# Side-chain changes in a nanobody against a DUF2267 protein

## The starting design

The target is a DUF2267 domain-containing protein from Siculibacillus lacustris, and the binder is a nanobody. All structures and outcomes here are computed, and none has been measured experimentally.

Target sequence: MTLPRDYVRAFQDFEQFLGDLKDSTLLATHNVAYAETRAVLHVFRRRLTAEQGLAFATVLPPLLRALFVEDWPIGAPVARFGDPDDLAAEVAAEREPHNVAPSSAIADVAATLRRHVDRVALDQVLAALPDGARAYWRA

Starting nanobody: QVQLQESGGGLVQAGGSLRLSCAASGSISSMDAAGWYRQAPGKQREFVAISRGGKGTAAGSVKGRFTISRDNAKNTVYLQMNSLEPEDTAVYYCNVIVRSREYWGQGTQVTVSA

In silico complex, binder last:
Amino acid sequence: MTLPRDYVRAFQDFEQFLGDLKDSTLLATHNVAYAETRAVLHVFRRRLTAEQGLAFATVLPPLLRALFVEDWPIGAPVARFGDPDDLAAEVAAEREPHNVAPSSAIADVAATLRRHVDRVALDQVLAALPDGARAYWRA
Amino acid sequence: QVQLQESGGGLVQAGGSLRLSCAASGSISSMDAAGWYRQAPGKQREFVAISRGGKGTAAGSVKGRFTISRDNAKNTVYLQMNSLEPEDTAVYYCNVIVRSREYWGQGTQVTVSA
Repeated sequence: MTLPRDYVRAFQDFEQFLGDLKDSTLLATHNVAYAETRAVLHVFRRRLTAEQGLAFATVLPPLLRALFVEDWPIGAPVARFGDPDDLAAEVAAEREPHNVAPSSAIADVAATLRRHVDRVALDQVLAALPDGARAYWRA
Repeated sequence: QVQLQESGGGLVQAGGSLRLSCAASGSISSMDAAGWYRQAPGKQREFVAISRGGKGTAAGSVKGRFTISRDNAKNTVYLQMNSLEPEDTAVYYCNVIVRSREYWGQGTQVTVSA
């Protein structure tokens, strides 16, 4: 049985996102790009309530949306964004032991995401999220 | 399932020190990353420190005063807090990542009096 067309397209979109991130930032493999994307998404979601996270997820391509919500400890207290250097340290910690995350990881994923989503929809959702959300995703 | 138990909080005078502990138990082979967040009354929870792969990083606001360390054999992470200030008063929460799953403790109160 062949896969439904929507699932095939979702996989292709995900592969294109990871390839774009990998190629634009000189990452070695799709797996490294995947781990970096996961870290950036999960550090971001730590600053959101579940309701806010679902609102953000509406603009994501299907497999990025799945990655964003994976293993979410719903009900955990929401953190404030904090300084960019502290956010970068959190992202780096999420990626080890496989690779040291570059200090640019958040900006790299943000730039790639903006090339793969409806930018107007993304900016509208971010405007309704806590202070710091727009800055987090600024390429 | 992983359970986290924080301990070591309490009341201390400004300039004093405390050592927080967070022991992870349950279905756990190792802690991939472990860290601390805090929430002061009326404020949002904020990042304090994180340890992965034998390296620790503390938030800029506590750098030089707070040190994170861990004992992998006991699945325990520590936060050494020195030169405490009243602004450090908060509930401190342990955060542990095991195979990409994130777990949170219930928190321990630290109160720093003038």

Residues are numbered sequentially along each chain, without antibody-specific numbering.

The nanobody sits with both its framework and its loops against the target. Framework residues Q44, R45 and E46 meet target R80, F47 rests on target D86 and E90, and Y37 hydrogen-bonds to target R46 and E90. CDR2 lies along target A89 to E96. In CDR3, S100 hydrogen-bonds to target R38, while R101 and E102 form salt bridges with target D71 and R46, respectively.

The starting design serves as the first lead, and each variant is one change to the current lead.

## CDR2 and CDR1 along target D86 to P97

A59G, in CDR2, leaves predicted affinity about level. Alanine and glycine both only graze target D86, so the methyl group seems to contribute little. Binder A33 gains contact with target A93, but the change is not kept.

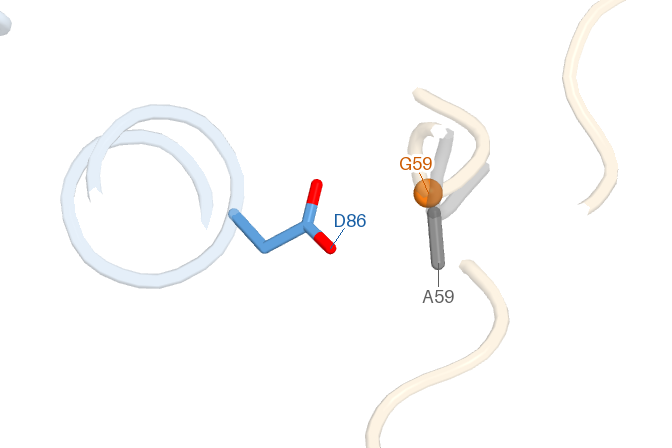
A59G beside target D86, with the old side chain in gray, the new one in orange and target residues in blue. Here and below, any dashes link polar atoms that lie close in one sampled model; the text goes by what most predictions agree on, which may be fewer bonds.

I50F, also in CDR2, is expected to hurt and is dropped. Isoleucine sits against target A93, a suitable nonpolar partner. The phenylalanine variant has no reliable pose, so crowding by the larger ring is only a possible explanation.

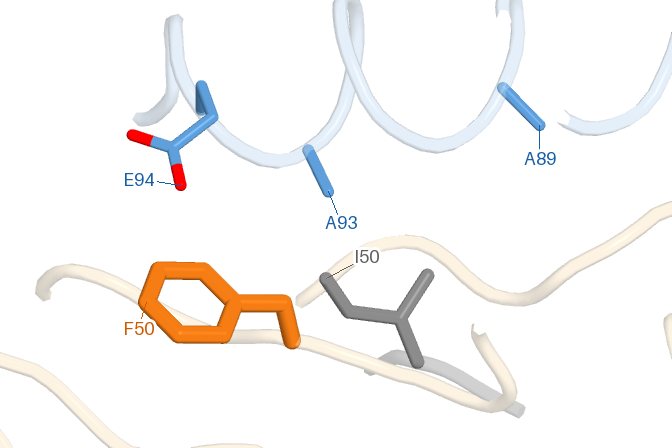
I50F with target A89, A93 and E94.

With R52M in the same loop, predicted affinity falls sharply, and the lead stands. Arginine hydrogen-bonds to the backbone of target A93 and lies against A93, R95 and E96. Methionine's side chain cannot donate that bond, which may matter, although the variant cannot be placed with confidence.

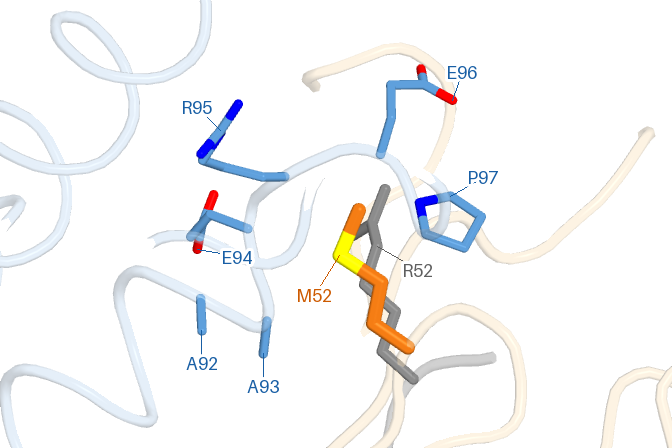
R52M with target residues A92 to P97.

A33P, in CDR1, makes little difference to predicted affinity and is not retained. Proline rests on target A93, which alanine only brushes, while binder W104 loses contact with target A76. The position appears to tolerate a compact ring.

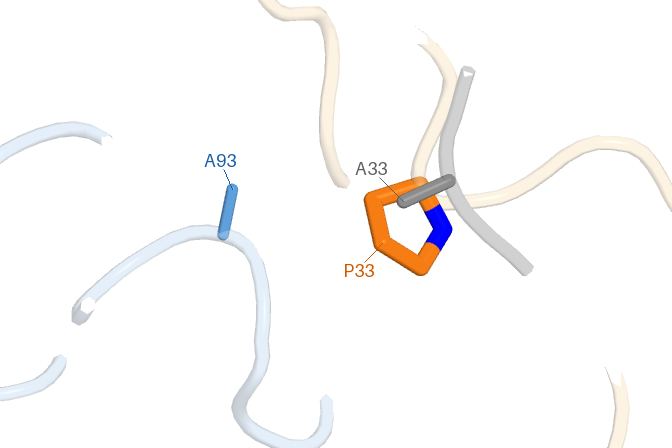
A33P beside target A93.

Predicted affinity rises sharply with M31Q, also in CDR1, and this variant becomes the current lead. Methionine has no consistent target contact, whereas glutamine lies against target P97. Binder W104 again loses target A76. A polar amide may suit this loop edge better than a hydrophobic side chain, but the contacts do not fully explain so large a gain.

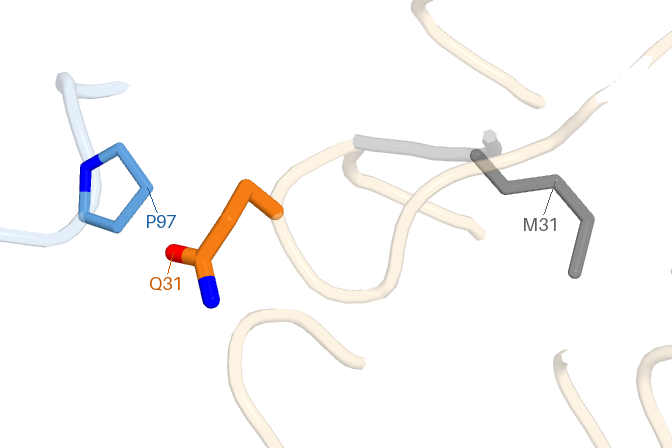
M31Q beside target P97, with the old binder laid onto the new pose.

A33G, made on this new lead, is expected to hurt substantially and is discarded. Both residues merely skim target A93, but binder S100 loses a hydrogen bond to target R38. Since proline was tolerated here earlier, glycine's flexibility may be the cause, loosening CDR1 and its neighbors.

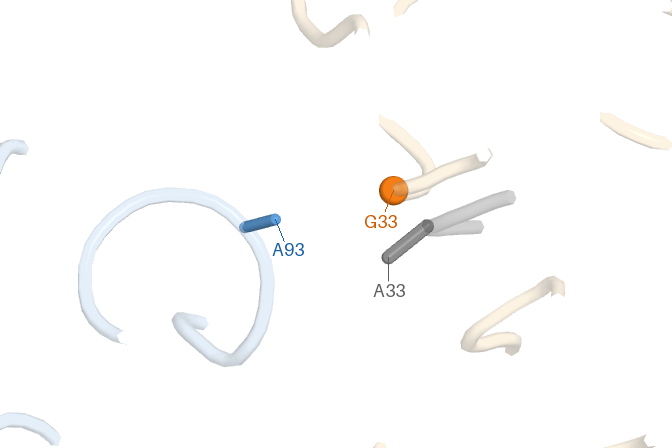
A33G beside target A93.

## CDR3 at target Y34, R38 and E70

S100R is expected to help, and it joins Q31 in the current lead. Serine hydrogen-bonds to target R38. Arginine preserves the backbone bond, lies along R38, and adds a hydrogen bond to target Y34 and a salt bridge to target E70. These gains apparently outweigh the like charge of R38 and the loss of packing by binder R101 on target D71 and binder W104 on target R46.

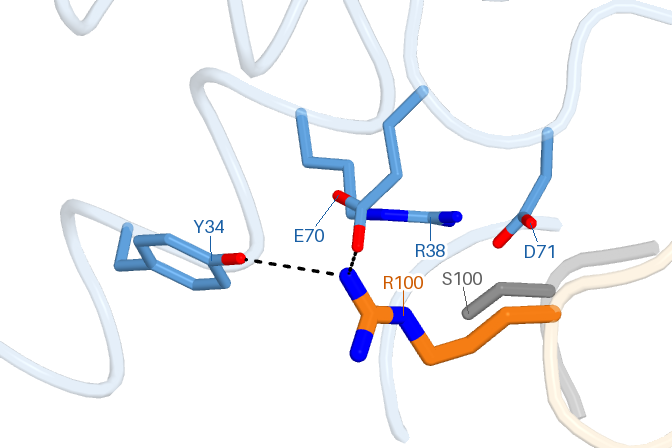
S100R with target Y34, R38, E70 and D71.

Reversing that charge with R100E makes predicted affinity fall steeply, so arginine stays. Glutamate keeps the backbone bond and forms a salt bridge with target R38, and binder R101 regains its packing on target D71. However, the bond to target Y34 disappears, and a negative charge now sits near target E70. Pairing with E70 seems more valuable than pairing with R38.

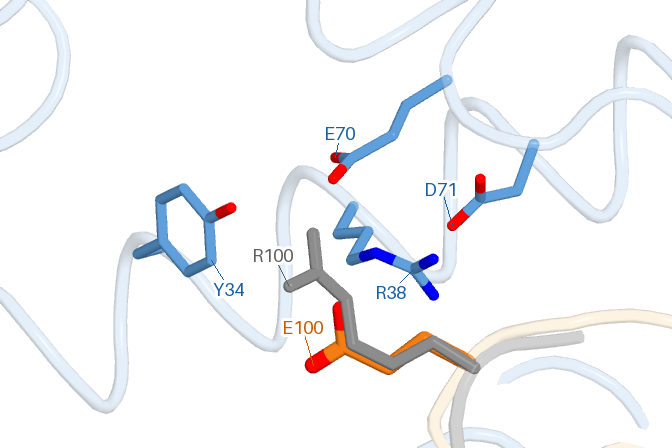
R100E with target Y34, R38, E70 and D71.

## CDR2 at target A93 to P97

R52V brings a large fall in predicted affinity and is set aside. In the current lead, R52 hydrogen-bonds to the backbones of target A93, E94 and R95, forms a salt bridge with E96, and lies against A93, E96 and P97. Valine offers only packing on A93 and R95. New contacts from binder A33 to target A93 and binder R100 to target E96 do not compensate.

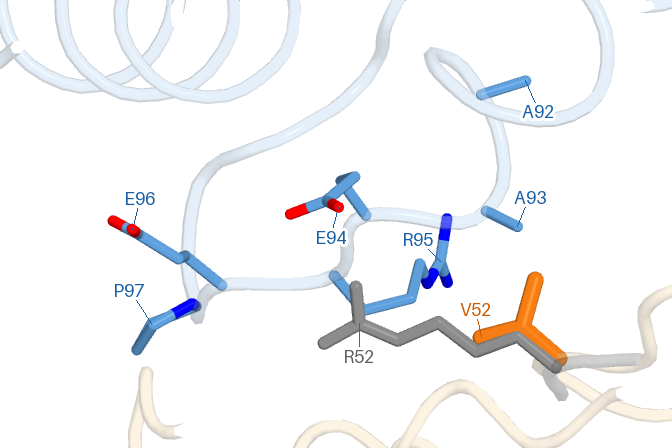
R52V with target residues A92 to P97.

R52L is also expected to hurt badly, leaving the lead unchanged. Leucine contacts target A93 and E96, and binder A33 again settles on A93, but the hydrogen bonds and salt bridge are gone. Backbone carbonyls at the end of a helix favor hydrogen-bond donors, which probably explains why a longer hydrocarbon is no substitute.

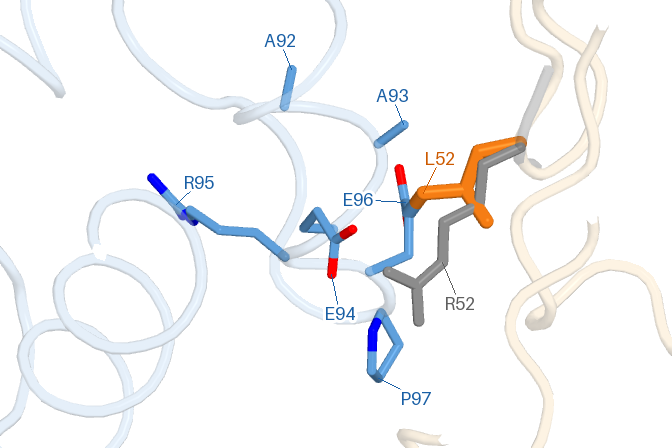
R52L with target residues A92 to P97.

## CDR3 across the target's charged surface

Predicted affinity falls with E102Q, which is not adopted. Glutamate forms a salt bridge with target R46 and rests on target P73, whereas the similarly sized but neutral glutamine hardly reaches either. The negative charge appears useful despite the proximity of target E94.

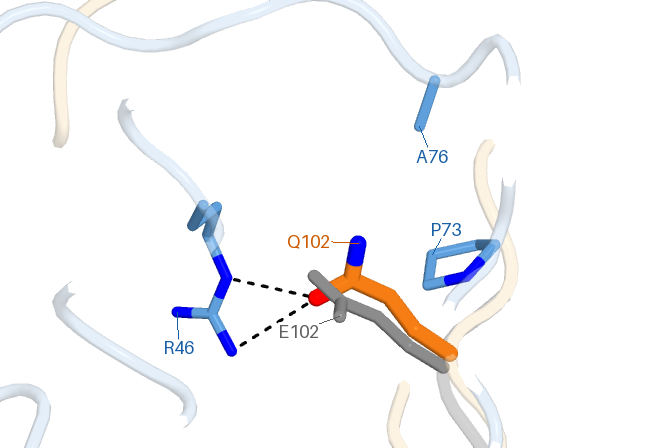
E102Q with target R46, P73 and A76.

I97Y is expected to hurt, and isoleucine remains. Both side chains lie against target E94, and tyrosine adds hydrogen bonds to target R38 and H42. Binder R101 and W104 also recover their packing on target D71 and R46, respectively. These contacts do not explain the decline, though fitting a bulky polar ring may carry a cost.

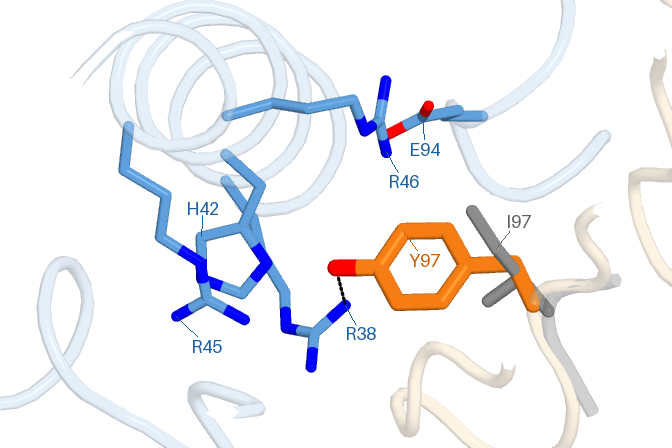
I97Y with target R38, H42, R45, R46 and E94.

For R100Y, predicted affinity falls a long way, and the change is rejected. Tyrosine retains the backbone bond and packing at target R38 but loses the links to target Y34 and E70. Binder R101 regains packing on target D71 and binder E102 gains a salt bridge to target R45, without making up the loss. As with glutamate, this suggests that arginine's value lies in reaching Y34 and E70.

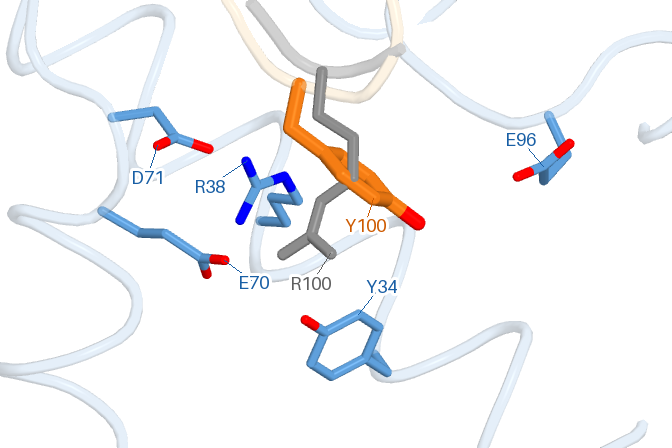
R100Y with target Y34, R38, E70, D71 and E96.

## CDR2 along the target helix

R52F is expected to hurt considerably and is not carried forward. The ring lies against target A93 and P97, and binder A33 gains contact with A93, but arginine's backbone bonds and salt bridge to target E96 vanish. Aromatic bulk appears no more able to replace these polar links than the aliphatic side chains.

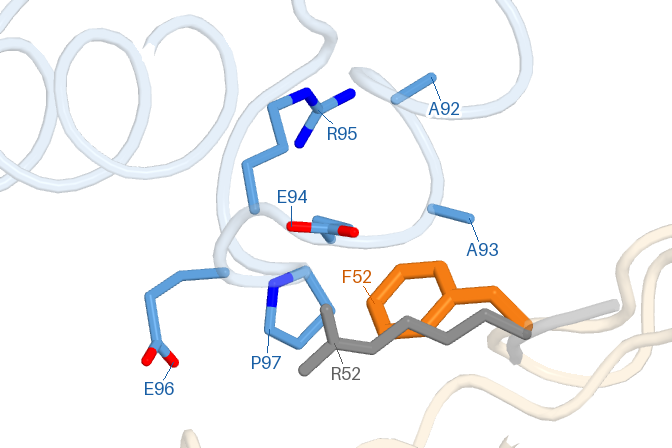
R52F with target residues A92 to P97.

With A59L, predicted affinity falls markedly, so the lead holds. Alanine makes only glancing contact with target D86, and the leucine variant yields no dependable pose. Given that glycine was tolerated earlier, the site may have room only for a small residue.

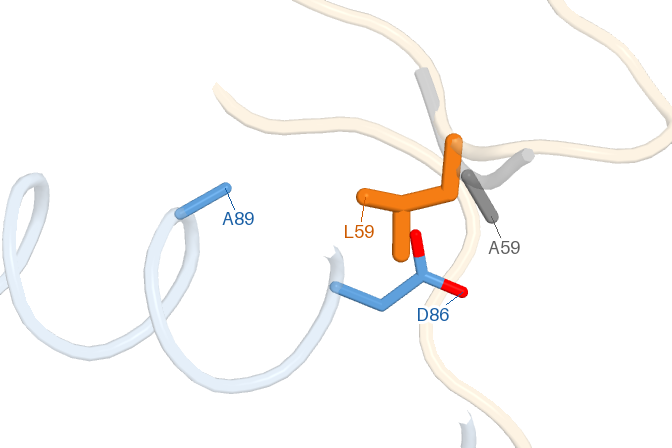
A59L with target D86 and A89.

## The final design

The best design carries M31Q and S100R. Its predicted affinity is far above that of the start, and its interface is modelled with confidence. Q31's contact with target P97 is not among the final model's steady contacts, so the basis of its benefit remains uncertain.

Final nanobody: QVQLQESGGGLVQAGGSLRLSCAASGSISSQDAAGWYRQAPGKQREFVAISRGGKGTAAGSVKGRFTISRDNAKNTVYLQMNSLEPEDTAVYYCNVIVRRREYWGQGTQVTVSA

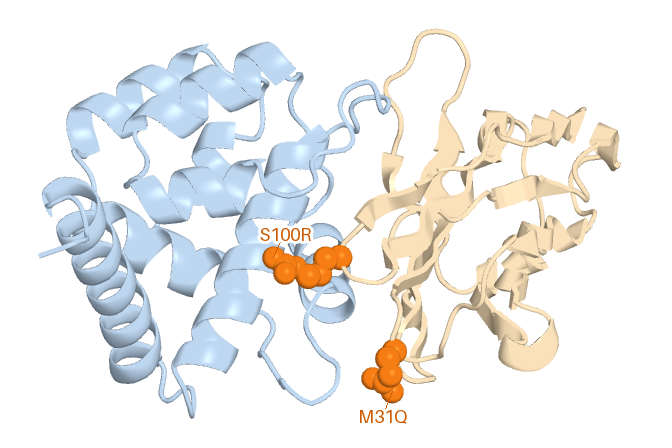
The whole final complex, with the target in pale blue, the binder in pale orange and the side chains that differ from the start as orange spheres.

## What this target wants from a binder

The predictions favor charged side chains at three binder positions. Arginine at 52 engages the target's A93–R95 backbone and E96, arginine at 100 reaches target Y34 and E70, and glutamate at 102 pairs with target R46. Framework contacts with target R46, R80, D86 and E90 persist, as does the salt bridge from binder R101 to target D71, but no variant tests these binder residues.

Elsewhere on the binder, the predictions favor glutamine over methionine at 31, alanine or proline at 33, isoleucine at 50 and 97, and a small residue at 59. They argue against hydrophobic replacements at 52, glutamate or tyrosine at 100, loss of the charge at 102, glycine at 33, and the larger side chains tried at 50, 59 and 97. Added contacts are not enough to raise predicted affinity, especially when they come at the expense of these polar links.